# Reviewing nanobody variants against Bsr1458

A phenylalanine just past the end of a helix marked this site on the Bradyrhizobium protein Bsr1458, with helical side chains on one side and a nonpolar loop on the other. All structures and binding changes here were computed, not measured.

Target sequence: MIYVVATLTIKPETRAEFIAGATACIKETRKEPGNIAYDMHESVTDPTKMVFVEQWESAEALVPHRAMEHMKTFGRIAVKCFMAPPKVEIITPEKVETR

Starting nanobody: EVQLVESGGGLVQPGGSLRLSCAASGFNFELLPMSWVRQAPGKGLEWVATISMNGGTTDYVDSVKGRFTISRDNAKKSLYLQMNSLRAEDTAVYYCAAKFLGPSGDPDAAVYRGQGTLVTVSS

The predicted pose of the binder on its target:
């Protein structure tokens, strides 16, 4: 089981288009084999910051995910929106405790 | 509007050289890895080379290693392919491609691709 945290910095004028594209991508990604959780969050203190928080059964699930048509469709929108390099962190937890 | 416009193709003899260029607009070019892909007559797309955002990492299909060099100029929003020691098998339409994510070496993973420039290697 892995977590993915993808931090994106988006041009303010493209925010609505980016959110619409991300919303469509989220719906399709949640249908993929091996996806446990997938959602995008806006920073409440920086409206240019968008963060995907994802949970996948294994890193093997990320390979087909990155090639899906909904990811390409989102990518075509996203590449017009960036103000900074995307930061993608793939996290293999040693331990997860739920309270 | 995203545009990728390739140029520099032409007819060249085996053993010759060409330098391809790609002018990019409509996105922050410096924030994406870029690739060259090619399509030989009657064949599917083949990935040729990829270069990282800052130009520090390059990768090539085995058949062009040592002969082709991918480079970029982020200030000019331009991607380049220097092709040396050209062979008949290099004959193809060459496309500049922008990647978002997706596997290295997948020619269909591009989110944008230009209309291409024709390279013909013939005696």
């Amino acid at each position: 089981m892995i977590y993915v945290v993808a931090t994106l910095t988006i041009k303010p004028e493209t925010r609505a288009e980016f959110i619409a594209g991300a919303t469509a991508c989220i719906k399709e990604t949640r249908k993929e084999p091996g996806n446990i959780a997938y959602d995008m969050h806006e920073s409440v203190t920086d409206p240019t910051k968008m963060v995907f928080v994802e949970q996948w059964e294994s890193a093997e699930a990320l390979v087909p995910h990155r090639a899906m048509e909904h990811m390409k469709t989102f990518g075509r929108i996203a590449v017009k929106c960036f103000m900074a390099p995307p930061k993608v962190e793939i996290i293999t937890p040693e331990k997860v405790e739920t309270r | 509007e995203v545009q990728l416009v390739e140029s520099g193709g032409g007819l060249v003899q085996p053993g010759g050289s060409l330098r391809l260029s790609c002018a990019a607009s409509g996105f922050n070019f410096e924030l994406l890895p870029m690739s060259w892909v090619r399509q030989a007559p009657g064949k599917g797309l083949e990935w040729v080379a990829t270069i990282s955002m800052n130009g520090g990492t390059t990768d090539y299909v085995d058949s062009v290693k040592g002969r082709f060099t991918i480079s970029r100029d982020n200030a000019k929003k331009s991607l380049y392919l220097q092709m040396n020691s050209l062979r008949a098998e290099d004959t193809a339409v060459y496309y500049c491609a922008a990647k978002f994510l997706g596997p290295s070496g997948d020619p269909d993973a591009a989110v944008y691709r230009g209309q291409g420039t024709l390279v013909t290697v013939s005696s």

Numbering ran sequentially along each chain, following no antibody scheme. Initially, binder F100 in CDR3 lay against that phenylalanine, target F82, along with F74, G75, A78 and V79. In CDR1, L31 covered the target's F82–P85 loop and L32 met target V79, while binder D108, V111 and Y112 lined the helix. Each round made replacements in the parent sequence, meaning the best binder up to that point.

## Round 1: N28P and V111A

Were the binder to take on N28P and V111A, predicted binding would stay about the same. In CDR1, proline gave up a hydrogen bond to the target's F82 backbone. In CDR3, alanine kept target G75 and reached V79 but lost K72 and R76. The parent sequence stood.

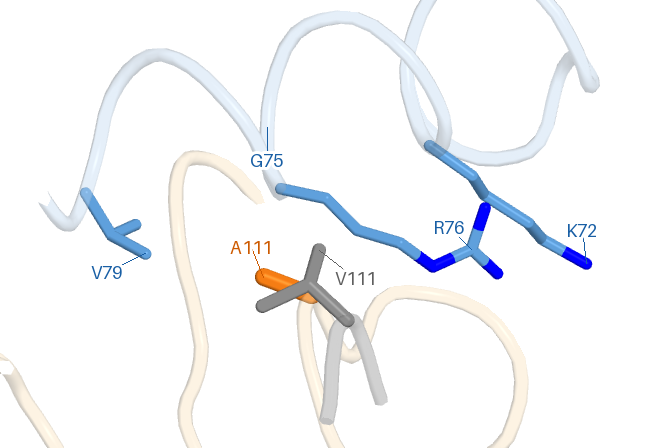
V111A is shown beside target K72, G75, R76 and V79, with the old side chain gray, the new one orange and target residues blue. Here and below, any dashes link polar atoms that lie close in one sampled model; the discussion ignores those that don't recur across predictions.

## Round 2: L31R and G102S

If tested, L31R with G102S would be expected to come out far behind the parent sequence. Leucine had covered the target's nonpolar loop, and G102 in CDR3 had grazed target R66. The variant could not be placed reliably and was dropped. Arginine's charge may have suited the loop poorly, though serine could have contributed.

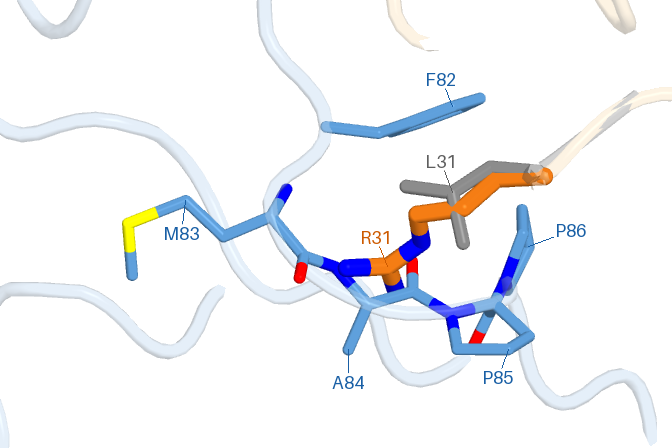
L31R is laid onto the earlier design's pose, beside target F82 through P86.

## Round 3: L31F and V111L

For L31F with V111L, the computed binding call was essentially unchanged. Phenylalanine covered the same target loop residues as leucine, suggesting room for a larger nonpolar group. Binder L111 still met target K72, G75 and R76, but both it and Y112 lacked the earlier hydrogen bonds to R76. Neither replacement was kept.

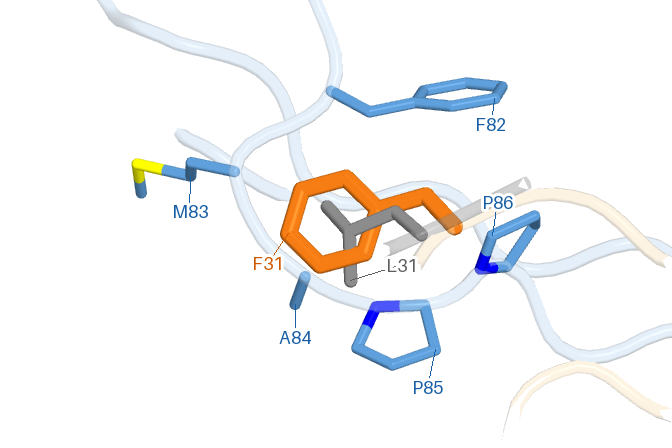
L31F is shown with target F82, M83, A84, P85 and P86.

## Round 4: N28P and G105R

In this binder, N28P with G105R boosted predicted binding, and both entered the parent sequence. Position 28 traded its hydrogen bond to target F82 for contact with V79, while binder F100 gained target M71 and lost V79. Position 105 in CDR3 had no lasting target contact before or after. Proline may have stiffened CDR1, but neither replacement was tried alone.

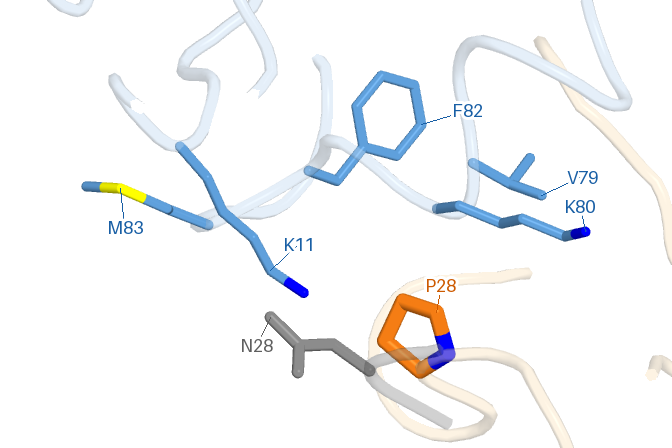
N28P appears among target K11, V79, K80, F82 and M83.

## Round 5: K99L and D106S

With K99L and D106S, the predicted result was an improvement in binding. Neither CDR3 residue did much directly: L99 only brushed target R66, and S106 lost aspartate's faint contact with target V63 and A67. However, binder L101 and G102 gained backbone hydrogen bonds to target R66, suggesting that the loop settled differently without the two charges. Both were carried forward.

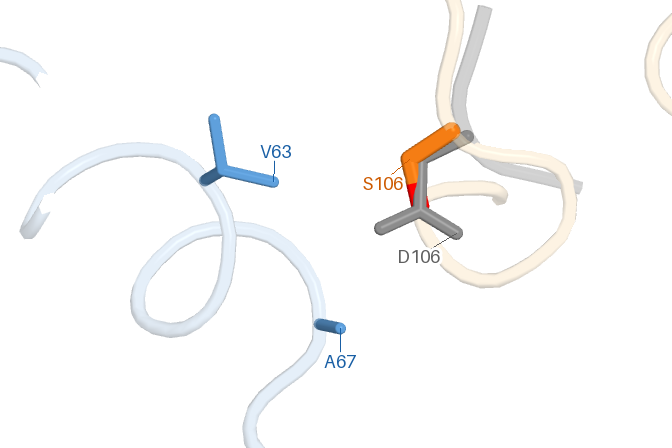
D106S is shown near target V63 and A67.

## Round 6: D108Y

If tested, D108Y should come out level with the parent sequence, according to the prediction. Tyrosine retained aspartate's backbone hydrogen bond to target K72, an interaction that apparently depended little on this side chain. Aspartate stayed.

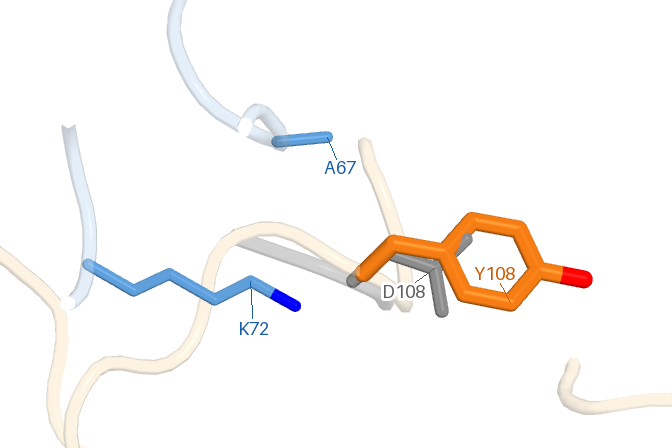
D108Y is drawn beside target A67 and K72.

## Round 7: L101P and P103F

For L101P with P103F, the call was weaker predicted binding, and the pair was dropped. Position 101 exchanged target V88 for F82, and both it and binder G102 lost their hydrogen bonds to target R66. Binder F103 found no stable partner. Moving a proline within CDR3 may have disturbed the backbone's fit.

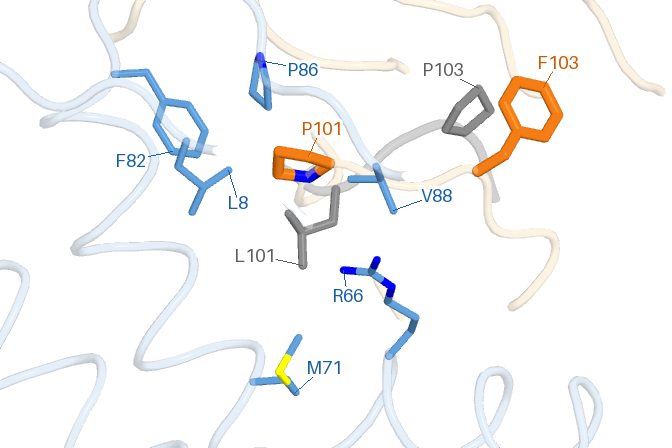
L101P and P103F appear with target L8, R66, M71, F82, P86 and V88.

## Round 8: D108I and V111Y

In this binder, D108I with V111Y sharply reduced predicted binding. The pose shifted: I108 moved from target K72 to R66 and A67, and Y111 lost valine's hold on target G75 and R76. CDR1 also lost contacts with target V79 and F82. Tyrosine may have been too bulky against the helix, although isoleucine's part was not separated. Both were discarded.

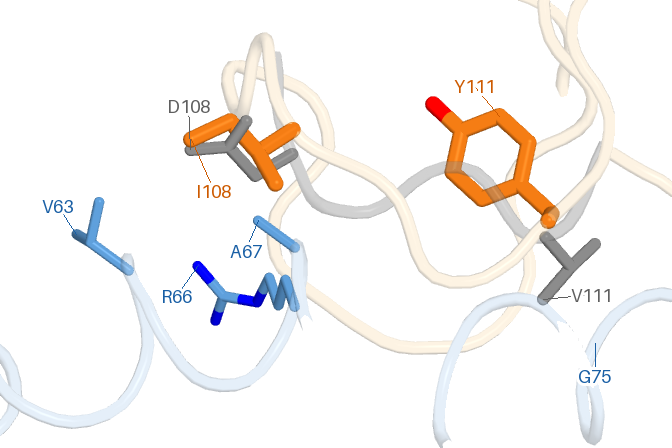
D108I and V111Y are shown with target V63, R66, A67 and G75, with the old binder laid onto the new pose.

## Round 9: L32F

Were the binder to take on L32F, the expected result would be a loss of binding. Leucine had bridged target V79 and F82, whereas phenylalanine reached only V79. The rigid ring probably fitted that junction less well, and a new contact between binder F27 and target V79 did not compensate. Leucine remained.

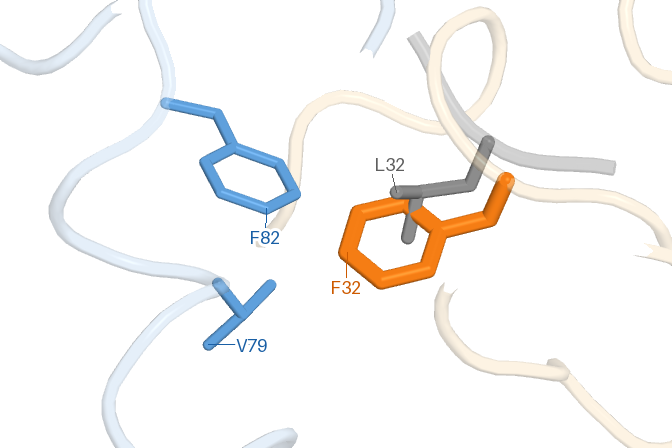
L32F is shown beside target V79 and F82.

## Round 10: L101W and D108M

In a test, L101W with D108M would be expected to finish far behind the parent sequence. Tryptophan left target P86 and V88 for M71 and F74, and the hydrogen bonds from binder positions 101 and 102 to target R66 disappeared. Methionine kept the backbone bond to target K72, making tryptophan's bulk the likelier, though unproven, cause. Neither was retained.

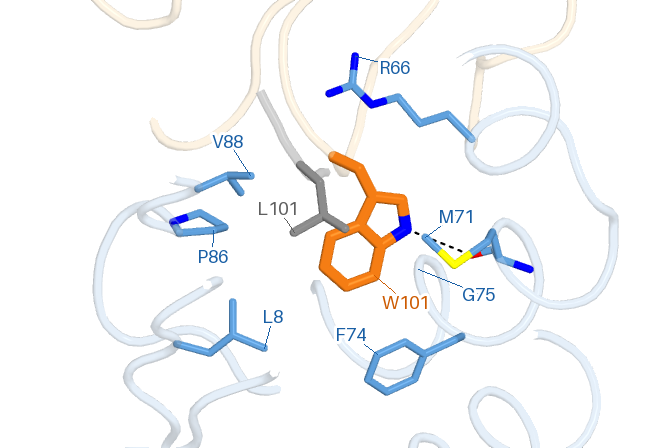
L101W is drawn among target L8, R66, M71, F74, G75, P86 and V88.

## Round 11: L32H

For L32H, computed binding was weakened relative to the parent sequence, which stood. Like phenylalanine, histidine kept target V79 but lost F82. Binder L101 and G102 also lost their bonds to target R66. Two rings of different polarity had now fallen short, suggesting that leucine's shape mattered.

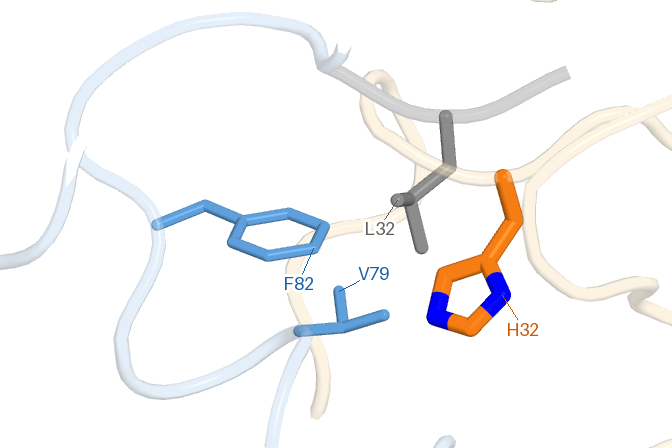
L32H appears next to target V79 and F82.

## Round 12: P28I and F100H

In this binder, P28I with F100H greatly reduced modelled binding, and both were dropped. F100 had nestled among target M71, F74, G75, A78, V79 and F82, of which histidine retained only G75. A smaller, polar ring plausibly suited this hydrophobic patch poorly. Isoleucine also lost proline's contact with target V79, so the cost may have been shared.

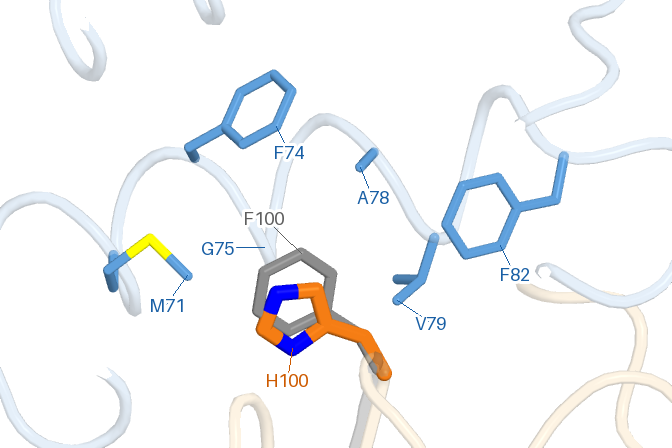
F100H is shown with target M71, F74, G75, A78, V79 and F82.

## Round 13: M53H

With M53H, the predicted result was stronger binding, and histidine joined the parent sequence. This CDR2 position rested against target P85 both before and after, so the contacts did not explain the gain. Stacking of the flat ring against proline was one possibility.

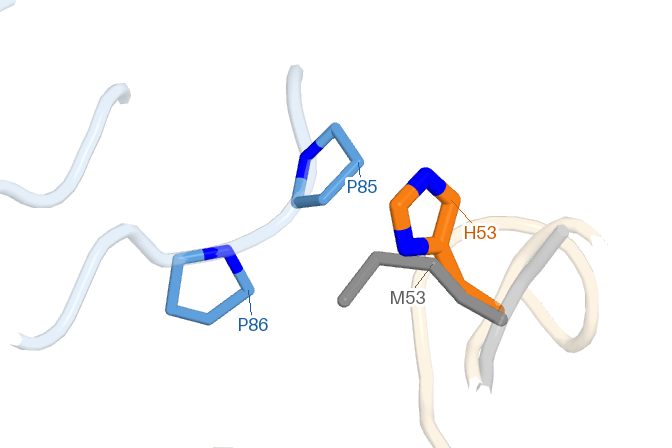
M53H is drawn beside target P85 and P86.

## Round 14: L31F and L101P

If tested, L31F with L101P would be expected to come out level with the parent sequence. Phenylalanine again preserved the target loop contacts. Proline kept target V88 but lost the hydrogen bond to R66, while binder P103 gained a backbone bond to that arginine, perhaps compensating. The pair was not adopted.

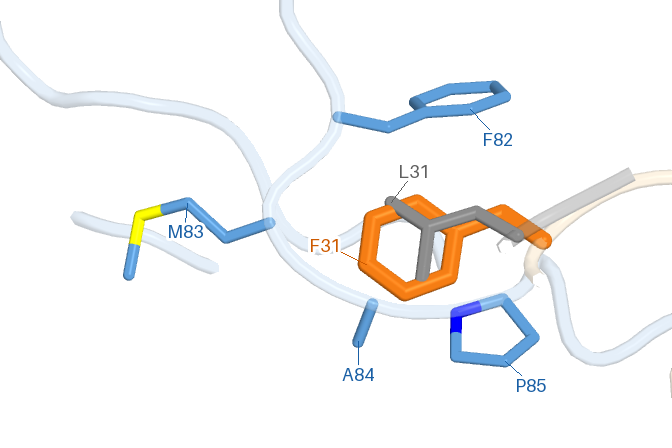
L31F appears alongside target F82, M83, A84 and P85.

## Round 15: S104D and D108L

For S104D with D108L, the call was no real change in predicted binding. In CDR3, aspartate turned serine's glancing contact with target R66 into a salt bridge, but binder L101 and G102 lost their bonds to the same residue. These effects may have cancelled. Leucine preserved the backbone bond to target K72. The parent sequence stood.

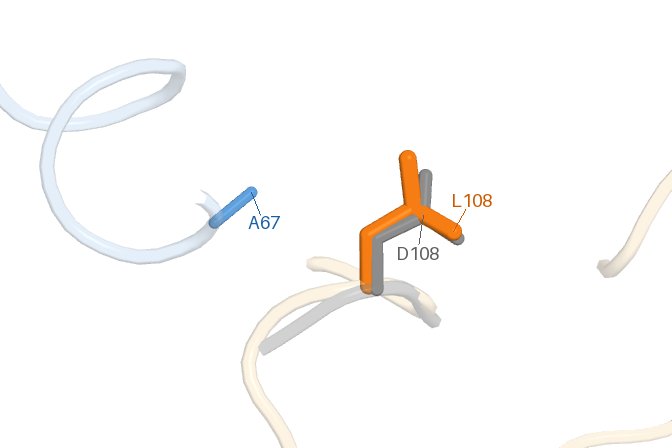
D108L is shown near target A67.

## Round 16: P28N and L101P

In this binder, P28N with L101P reduced predicted binding and was set aside. Asparagine regained its bond to the target's F82 backbone but gave up V79. Binder P101 touched target R66 and V88 without leucine's hydrogen bond. The result fitted a preference for proline at 28, although L101P could also have been responsible.

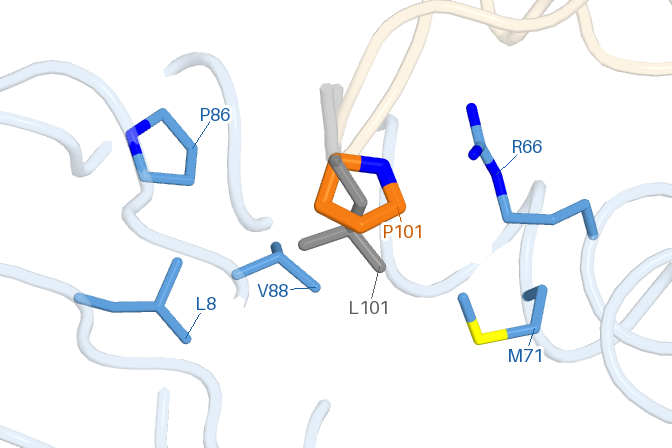
L101P is drawn with target L8, R66, M71, P86 and V88.

## Round 17: P103L and Y112P

Were the binder to take on P103L and Y112P, predicted binding would fall. Proline at 112 kept target V79 but lost R76, whose long side chain had probably suited tyrosine's ring. Binder L103 made no lasting contact, and L101 lost target R66 and V88, suggesting a wider disturbance of CDR3. Neither replacement was kept.

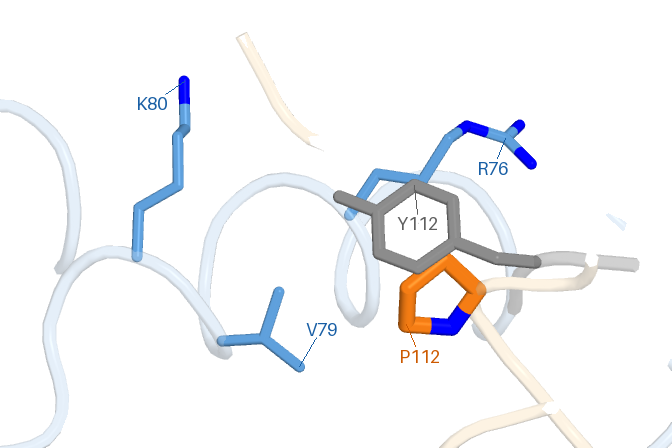
Y112P appears beside target R76, V79 and K80.

## Round 18: L31V and P103L

If tested, L31V with P103L would be expected to trail the parent sequence. The shorter valine no longer reached target M83. Binder L103 gained a backbone bond to target R66, but L101 and G102 lost theirs. Either reduced reach or a looser CDR3 could have explained the decline, and both replacements were dropped.

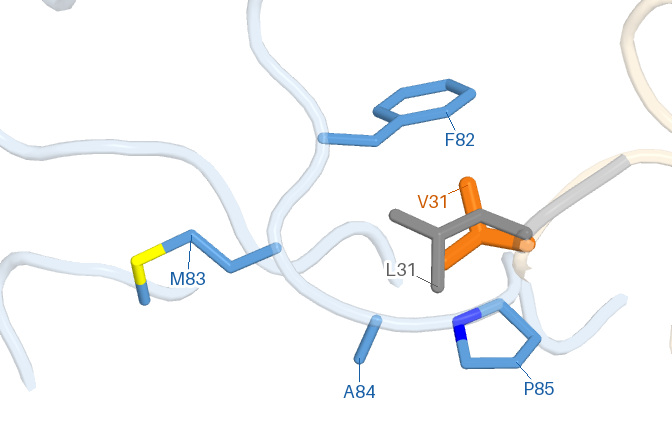
L31V is shown with target F82, M83, A84 and P85.

## The resulting design

The best design overall came from round 13 and carried N28P, M53H, K99L, G105R and D106S. Its predicted binding was far better than the starting nanobody's, and its interface was modelled with confidence.

Final sequence: EVQLVESGGGLVQPGGSLRLSCAASGFPFELLPMSWVRQAPGKGLEWVATISHNGGTTDYVDSVKGRFTISRDNAKKSLYLQMNSLRAEDTAVYYCAALFLGPSRSPDAAVYRGQGTLVTVSS

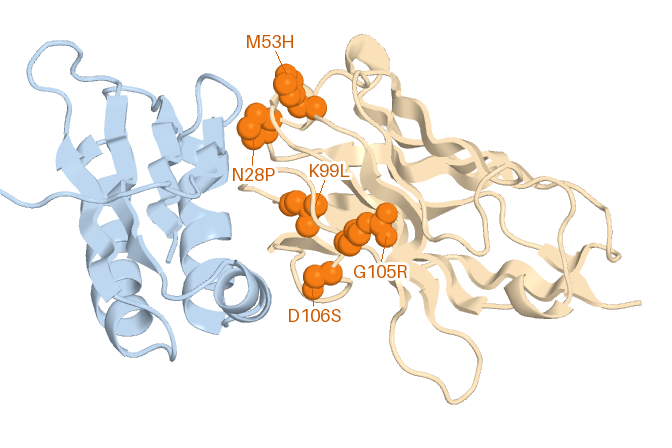
The whole final complex is shown with the target pale blue, the binder pale orange and the side chains that differ from the start as orange spheres.

## What the predictions favored

The predictions favored nonpolar coverage around target V79 and F82: phenylalanine at binder position 100, leucine at 32, and leucine or phenylalanine at 31. Histidine at 53, against target P85, was the only gain traced to a single replacement. Binder P28 with R105, and L99 with S106, were supported as pairs.

In CDR3, the favored arrangement placed L101 against target V88 and offered the backbone at 101 and 102 to target R66. Along the helix, it used a medium aliphatic residue at binder position 111 and tyrosine at 112, while position 108 could keep its backbone bond to target K72 with varied side chains.

The clearest thing to avoid was phenylalanine or histidine at binder position 32. Paired replacements also argued, less directly, against arginine or valine at 31, histidine at 100, large rings at 101 or 111, and proline at 112. No variant that lost the hydrogen bonds from binder L101 or G102 to target R66 was predicted to bind better than its parent sequence.